# Substitutions in a minibinder against a TPM domain-containing protein

The target was a TPM domain-containing protein from Comamonadaceae, possibly a single domain of the full protein.

Target sequence: MFKTLRRILKHRWLDESDTHRAVPPAMVKRLMQRVAASEKRHSGEIRICVEAGLPMSYLWRGATARERAVTLFGKLRVWDTEHNNGVLVYLLLAEHAIELVADRGLNQHVPPAEWRAMTRRMGQAFSERRFEDGLTQALEELSAVLVRHFPLAEGEQHHNELPDRPVLG

Starting minibinder, 82 residues: SEARLEAMRRQAVAAARRFLRDNGIDLDIAAAEREDDFFVVTPPPSQGDRYLLVYDDGIVNYFEKIGGVSFPEHQQKYELEQ

Structure prediction before any mutation:
């Protein structure tokens, strides 16, 4: 009870304004440009979600950032790609939590230790409030994986199966 | 309506159980929470870190932790009764 109430207060103290301060509009534009540039070289999809806090219903039932990330992967249909090569990067500001949710096509090429190293690097940047650096690094690492395993041929066009714009909440 | 939502929840849980049986996954179901056009199906807390997403069109996605990152292990589509 007391720990649940404390968690609720922490998440309620943050709001959409805090998200916009951590990921301002100019940064969103830069992230979208990086995603678009990488998509010229691979057929995968990268989605970014940043939330200040969990929805109240999650807090009451004790749900985690991980459950939220999987739910958002589902809501944004990141799994709905031809080669199962979509990936979601989720940042929860209230808990400094980072989750990567990657589809099956990436799973067979990237071992668990490599995923842990990526999330650790992002977590270090985020704990220091260097959100753009952390997200940019994550985008570059994910793009390199996608270019290696899902490259586009010269002259081939990327077919966007998902929107590129980061989801901010 | 609440009656329709509860009927849809029961169908989603039934589809999740079929998925788990068909794939030999030993997992209990504790809850099904409604989202836009799917349910998030979760185990008891003692069996956490595994999730199913059951869509209204019958698509079932299964997730479990691998190396601290969640991946869908299986995806199947089921016919849901109305």
């Amino acid at each position: 009870m007391f720990k649940t109430l404390r968690r609720i207060l922490k998440h309620r103290w943050l709001d959409e304004s805090d998200t916009h301060r951590a990921v301002p509009p100019a940064m969103v534009k830069r992230l979208m440009q990086r995603v678009a540039a990488s998509e010229k070289r691979h057929s995968g999809e990268i989605r970014i979600c940043v939330e200040a806090g969990l929805p109240m219903s999650y807090l009451w039932r004790g749900a985690t950032a991980r459950e939220r990330a999987v739910t958002l992967f589902g809501k944004l249909r990141v799994w709905d790609t031809e080669h199962n090569n979509g990936v979601l990067v989720y940042l929860l500001l209230a808990e400094h939590a980072i989750e990567l949710v990657a589809d099956r096509g990436l799973n067979q090429h990237v071992p668990p230790a490599e995923w842990r190293a990526m999330t650790r690097r992002m977590g270090q940047a985020f704990s220091e409030r260097r959100f753009e650096d952390g997200l940019t690094q994550a985008l570059e690492e994910l793009s390199a994986v996608l270019v290696r395993h899902f490259p586009l041929a010269e002259g081939e066009q990327h077919h966007n199966e998902l929107p590129d714009r980061p989801v901010l909440g | 309506s609440e009656a329709r939502l509860e009927a849809m929840r029961r169908q989603a849980v039934a589809a999740a159980r079929r998925f788990l049986r068909d794939n030999g996954i030993d997992l209990d179901i504790a809850a099904a929470e409604r989202e836009d056009d799917f349910f998030v199906v979760t185990p008891p807390p003692s069996q956490g870190d595994r999730y199913l997403l059951v869509y209204d069109d019958g698509i079932v996605n299964y997730f479990e932790k691998i190396g601290g990152v969640s991946f869908p292990e299986h995806q199947q589509k089921y016919e849901l009764e109305q």

The site spanned a target helix running through Arg66, Val70 and Lys75, a loop bearing Arg77 and Trp79, a strand from Leu100 to Ala102, and helical residues including Arg104 and Trp115. The binder met it with several strands and their connecting loops. All structures and binding outcomes here were computed, not measured.

Each mutant was compared with the baseline, the best design up to that point, beginning with the starting sequence. All substitutions were in the binder.

## Mutant 1: Phe38→Gln

Phe38, on the binder's second strand, lay against target Thr71, Gly74 and Lys75. The mutant ranked far lower. Gln38 hydrogen-bonded to the backbone of Thr71, and new salt bridges appeared elsewhere, but these apparently could not replace a broad ring covering the helix surface.

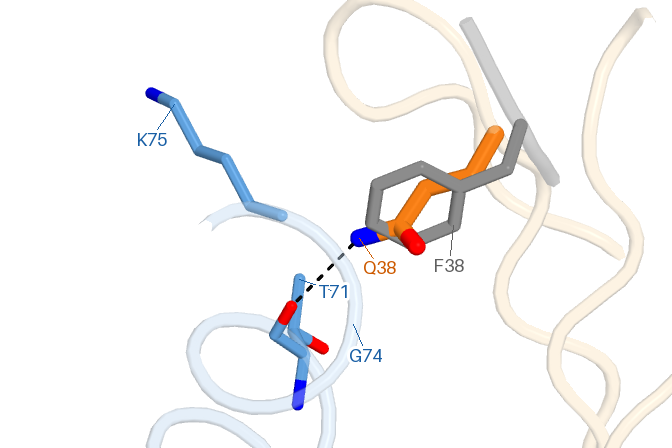
Phe38→Gln near target Thr71, Gly74 and Lys75, with the old side chain gray, the new one orange and target residues blue. The close-ups each come from a single predicted structure, whose polar contacts are dashed; the text goes by what most predictions agree on, which may be fewer bonds.

## Mutant 2: Leu53→Lys

Leu53, on the third strand, only grazed target Val70 and Gly74. Lysine was predicted to bind far worse, and no reliable placement of the binder emerged. A charge may have been poorly tolerated beside this nonpolar patch, though no contacts were available to confirm that.

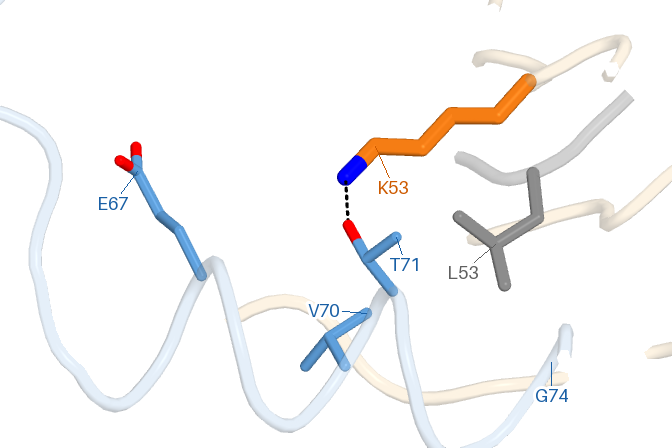
Leu53→Lys with target Glu67, Val70, Thr71 and Gly74.

## Mutant 3: Leu53→Phe

The same leucine, with its light touch on target Val70 and Gly74, became an aromatic residue. This ranked far worse. Phe53 reached target Val70, Phe73, Gly74 and Trp79, but the binder shifted, breaking the salt bridge from its Glu35 to target Lys75 and loosening its Tyr51 and Tyr55. The ring was probably too bulky for the original fit.

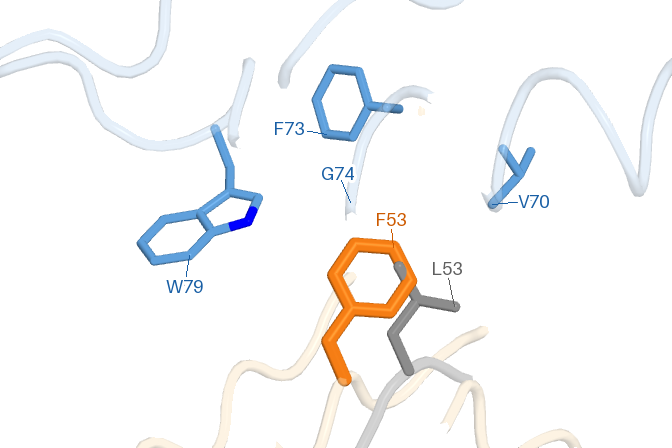
Leu53→Phe with target Val70, Phe73, Gly74 and Trp79.

## Mutant 4: Tyr51→Phe

Tyr51, also on the third strand, rested against target Arg66, Glu67 and Val70. Removing its hydroxyl was expected to hurt binding greatly. Phe51 kept only Val70, and the binder moved, separating its Glu35 from target Lys75 and its Phe63 from Val70. The polar tip may have suited the charged surroundings, although no hydrogen bond from it was seen.

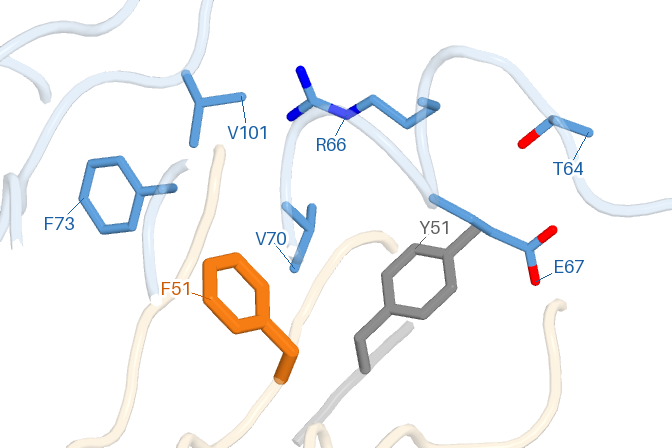
Tyr51→Phe with target Thr64, Arg66, Glu67, Val70, Phe73 and Val101.

## Mutant 5: Asp37→Glu

The binder's loop residue Asp37 formed a salt bridge with target Arg77. The mutant ranked about level with the baseline and was not kept. Glu37 made the same bridge, suggesting that the flexible arginine could accommodate either length of acid.

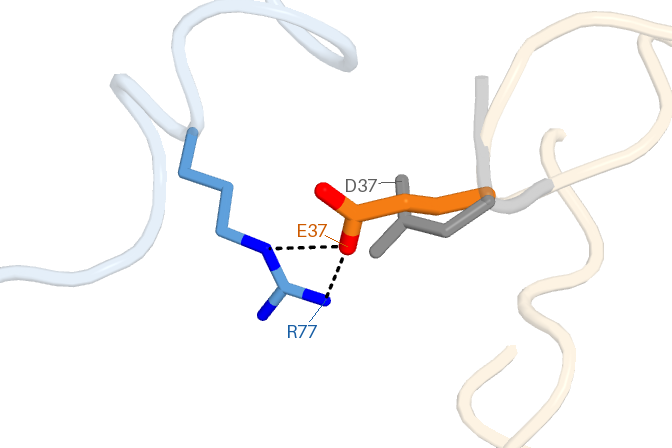
Asp37→Glu with target Arg77.

## Mutant 6: Lys65→Leu

Lys65, on the fourth strand, lay against target Arg66, putting like charges close together. Leucine was predicted to bind better, and this mutant became the baseline. Leu65 still touched Arg66, while binder Tyr51 lost its contact with that residue. The likely benefit was removing repulsion while preserving side-chain packing.

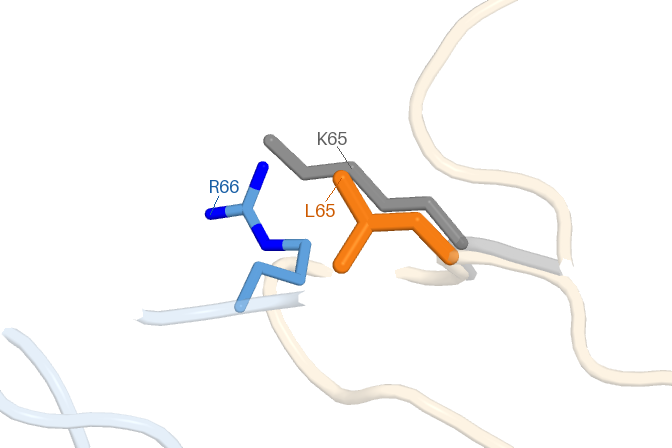
Lys65→Leu with target Arg66.

## Mutant 7: Asp49→Trp

Asp49, in a binder loop, touched target Arg66 and formed a salt bridge with it. The mutant ranked lower. Trp49 found no lasting contact with the target, so in this baseline the loss of the ion pair may have gone uncompensated.

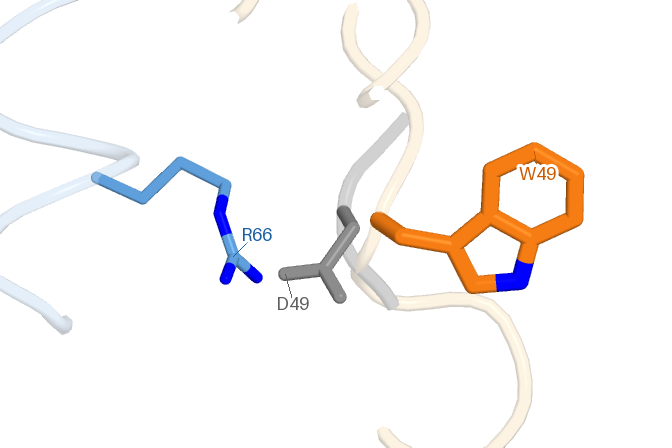
Asp49→Trp with target Arg66.

## Mutant 8: Leu53→Val

In the current baseline, binder Leu53 sat against target Val70. Valine ranked far worse, and the complex could not be modelled with confidence. Given the lysine and phenylalanine results, the position seemed to require leucine's particular size and shape as well as its nonpolar character.

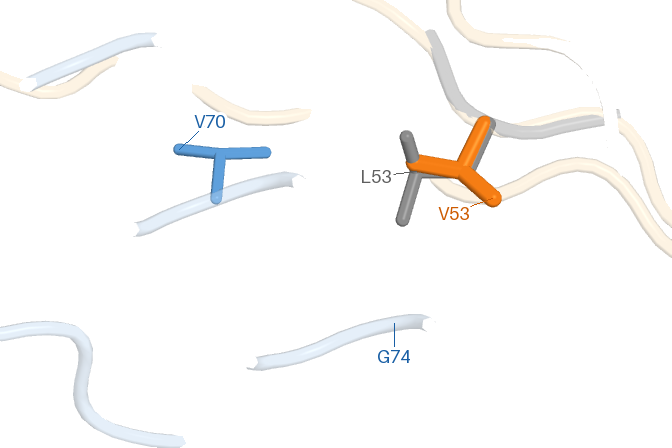
Leu53→Val, laid onto the earlier design's pose, with target Val70 and Gly74.

## Mutant 9: Phe71→Leu

Phe71, on the fifth strand, contacted target Ala102, Asn107 and Trp115. The substitution was expected to hurt binding. Leu71 had no persistent target contact, and binder Val69 lost touch with target Val101. Leucine probably lacked the reach and flat face needed here.

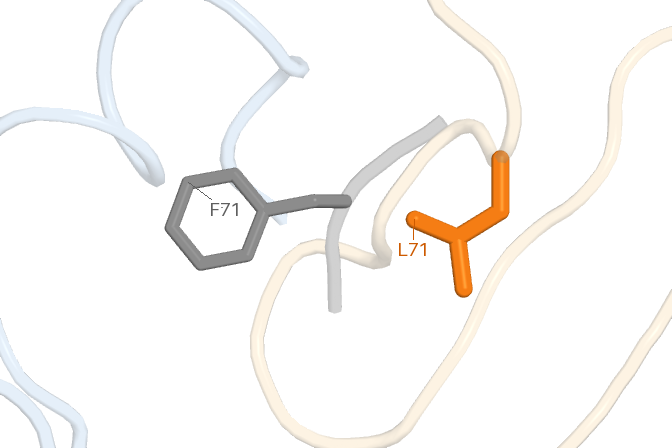
Phe71→Leu, with the old binder laid onto the new pose and no target residue close enough to be drawn.

## Mutant 10: Phe63→Leu

Phe63, on the fourth strand, nestled among target Val70, Phe73 and Val101. This mutant ranked worse. Leu63 retained only Phe73 and the binder shifted; despite some new contacts, its Leu53 left target Val70 and its Val69 left Leu100 and Val101. The smaller side chain likely underfilled the space between the target's helix and strand.

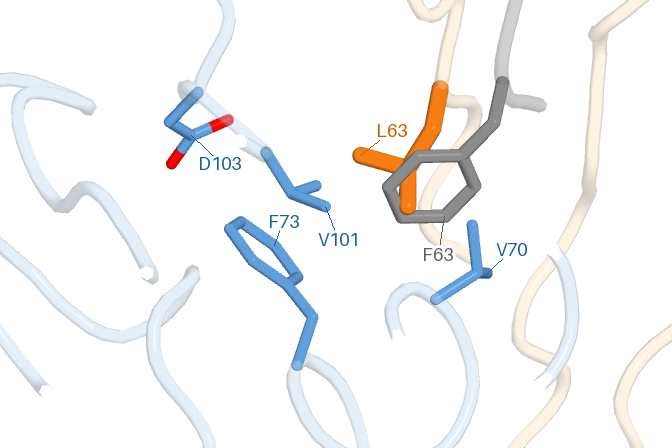
Phe63→Leu with target Val70, Phe73, Val101 and Asp103.

## Mutant 11: Pro72→Leu

Pro72, on the fifth strand, touched target Phe73 and Asp103. Leucine ranked higher and was carried forward with Leu65 as the new baseline. Leu72 lay against target Trp79, Asp103 and Arg104 and made a backbone hydrogen bond with Ala102. Binder Phe71 also reached target Leu106, and binder Gln75 hydrogen-bonded to Arg104 while leaving Trp79.

Proline has no backbone NH to donate, so replacing it plausibly extended the pairing between binder and target strands. The new side-chain packing may have contributed too.

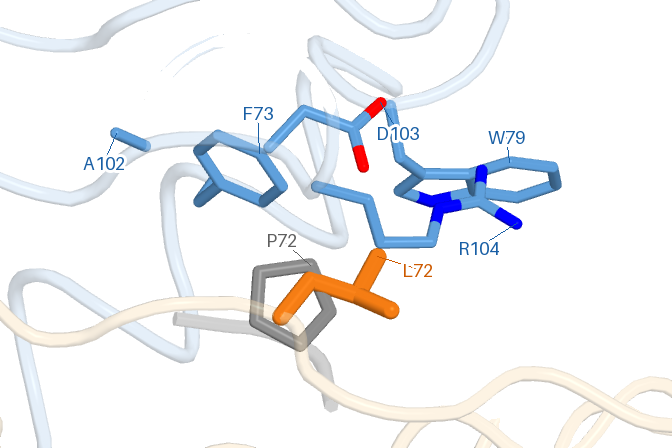
Pro72→Leu with target Phe73, Trp79, Ala102, Asp103 and Arg104.

## Mutant 12: Asp49→Trp

This substitution was repeated on the baseline containing Leu72, where binder Asp49 still touched and paired with target Arg66. The ranking was essentially unchanged, and aspartate stayed. Trp49 again made no stable target contact. Better strand pairing may have made the bridge more dispensable, but the contacts did not explain the difference from mutant 7.

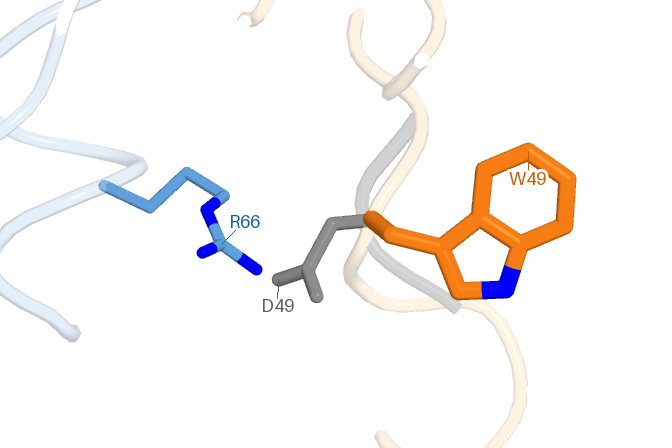
Asp49→Trp with target Arg66.

## Mutant 13: Phe38→Arg

Binder Phe38 still covered target Thr71, Gly74 and Lys75. Arginine was predicted to bind far worse. Arg38 merely brushed Thr71 and Lys75. Although contacts formed elsewhere, binder Glu35 and Asp37 lost their bridges to target Lys75 and Arg77, and binder Tyr55 lost its hydrogen bond to Gly74. As with glutamine, losing the ring was the likely problem, perhaps compounded by a positive charge near Lys75.

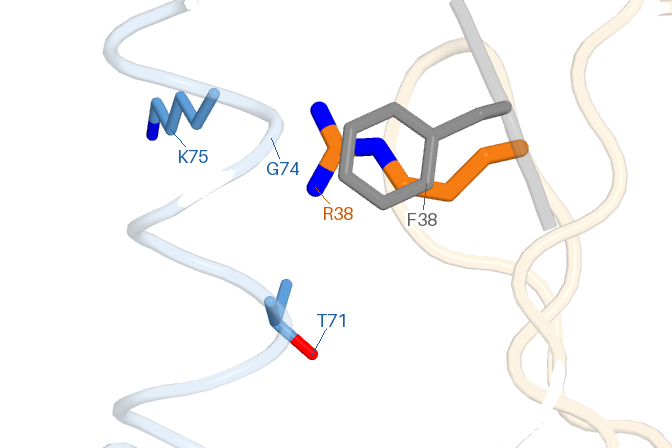
Phe38→Arg with target Thr71, Gly74 and Lys75.

## Mutant 14: Asp36→Glu

Asp36, in a binder loop, formed a salt bridge with target Lys75. The mutant ranked much the same and was not adopted. Glu36 held no consistent target contact, and binder Glu35 lost its hydrogen bond to target Tyr58. Those interactions perhaps contributed little, with Glu35 still available to pair with Lys75.

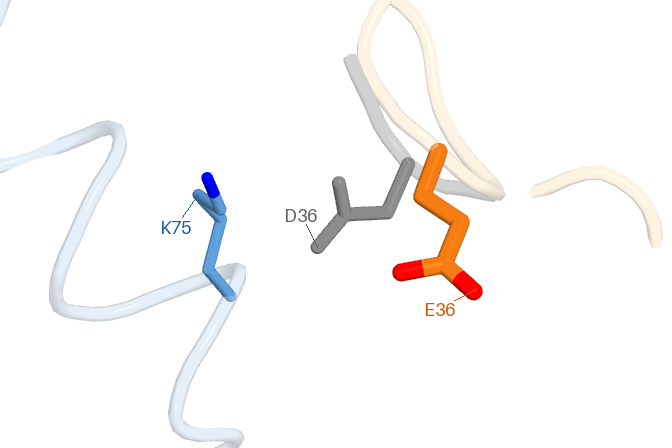
Asp36→Glu with target Lys75.

## Mutant 15: Ile59→Val

Ile59, on the fourth strand, leaned on target Trp79. Valine was expected neither to help nor to hurt appreciably, so the baseline stood. Val59 only skimmed the tryptophan, suggesting that close packing from this position mattered little.

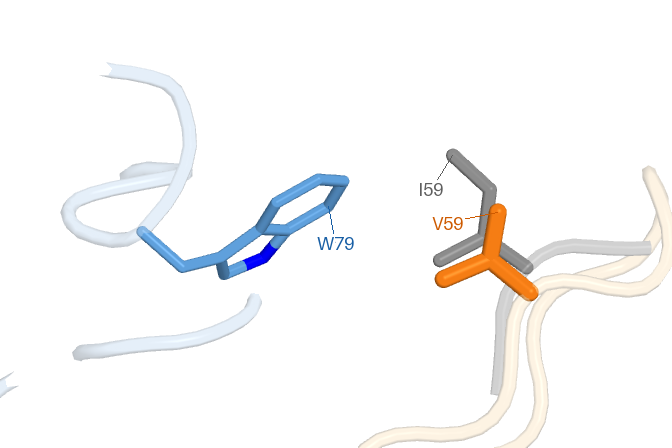
Ile59→Val with target Trp79.

## Mutant 16: Ile59→Leu

The same isoleucine beside target Trp79 was exchanged for its isomer. The mutant ranked on a par with the baseline, and Ile59 remained. Leu59 preserved the Trp79 contact, consistent with a position tolerant of different aliphatic shapes.

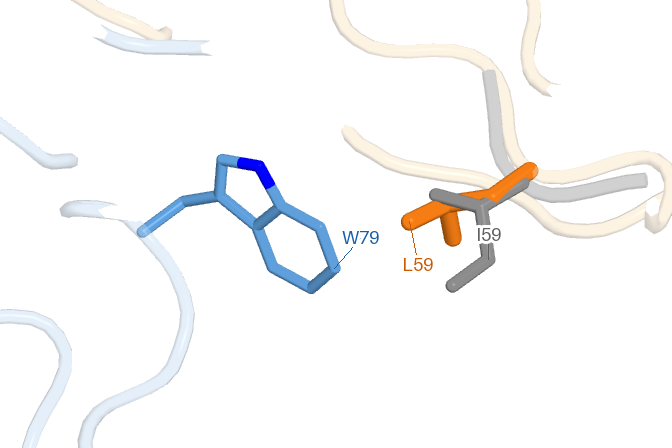
Ile59→Leu with target Trp79.

## The final design

The best design carried Lys65→Leu + Pro72→Leu. It ranked far higher than the start, and its interface was predicted with confidence.

Final sequence: SEARLEAMRRQAVAAARRFLRDNGIDLDIAAAEREDDFFVVTPPPSQGDRYLLVYDDGIVNYFELIGGVSFLEHQQKYELEQ

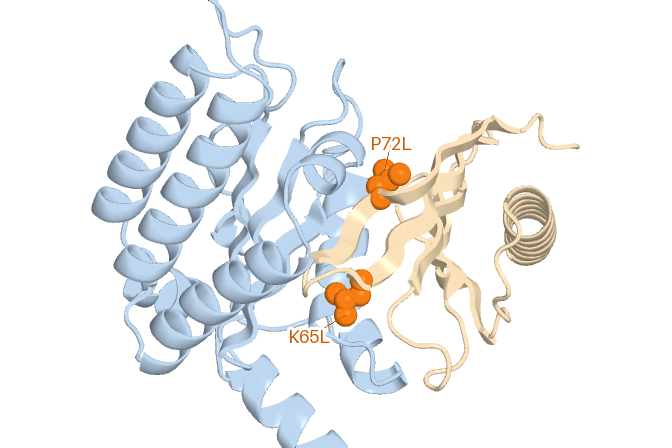
The whole final complex, with the target pale blue, the binder pale orange and the side chains that differ from the start as orange spheres.

## What this target wants from a binder

The predictions favored a closely fitted surface over the target helix: binder Phe38 on Thr71, Gly74 and Lys75, binder Tyr51 beside Glu67 and Val70, and binder Leu53 on Val70. Polar replacements at 38, loss of the hydroxyl at 51, and a larger, smaller or charged residue at 53 all ranked far lower. Aromatic rings were also preferred to leucine at binder 63, facing target Val70, Phe73 and Val101, and at binder 71, facing Ala102, Leu106, Asn107 and Trp115.

Along the target strand, the models favored backbone pairing through binder Ser70 and Leu72, with leucine outranking proline at 72. Beside target Arg66, they preferred nonpolar leucine to positively charged lysine at binder 65. Aspartate at binder 49 supplied an opposite charge there, though its predicted advantage over tryptophan depended on the baseline.

There was more latitude at binder 36 and 37, where either acid served near target Lys75 and Arg77, and at binder 59, where isoleucine, valine and leucine ranked alike beside Trp79. Overall, the predictions argued against positive charges next to the target's basic residues, proline that interrupts strand pairing, and new contacts gained by displacing a well-fitted core.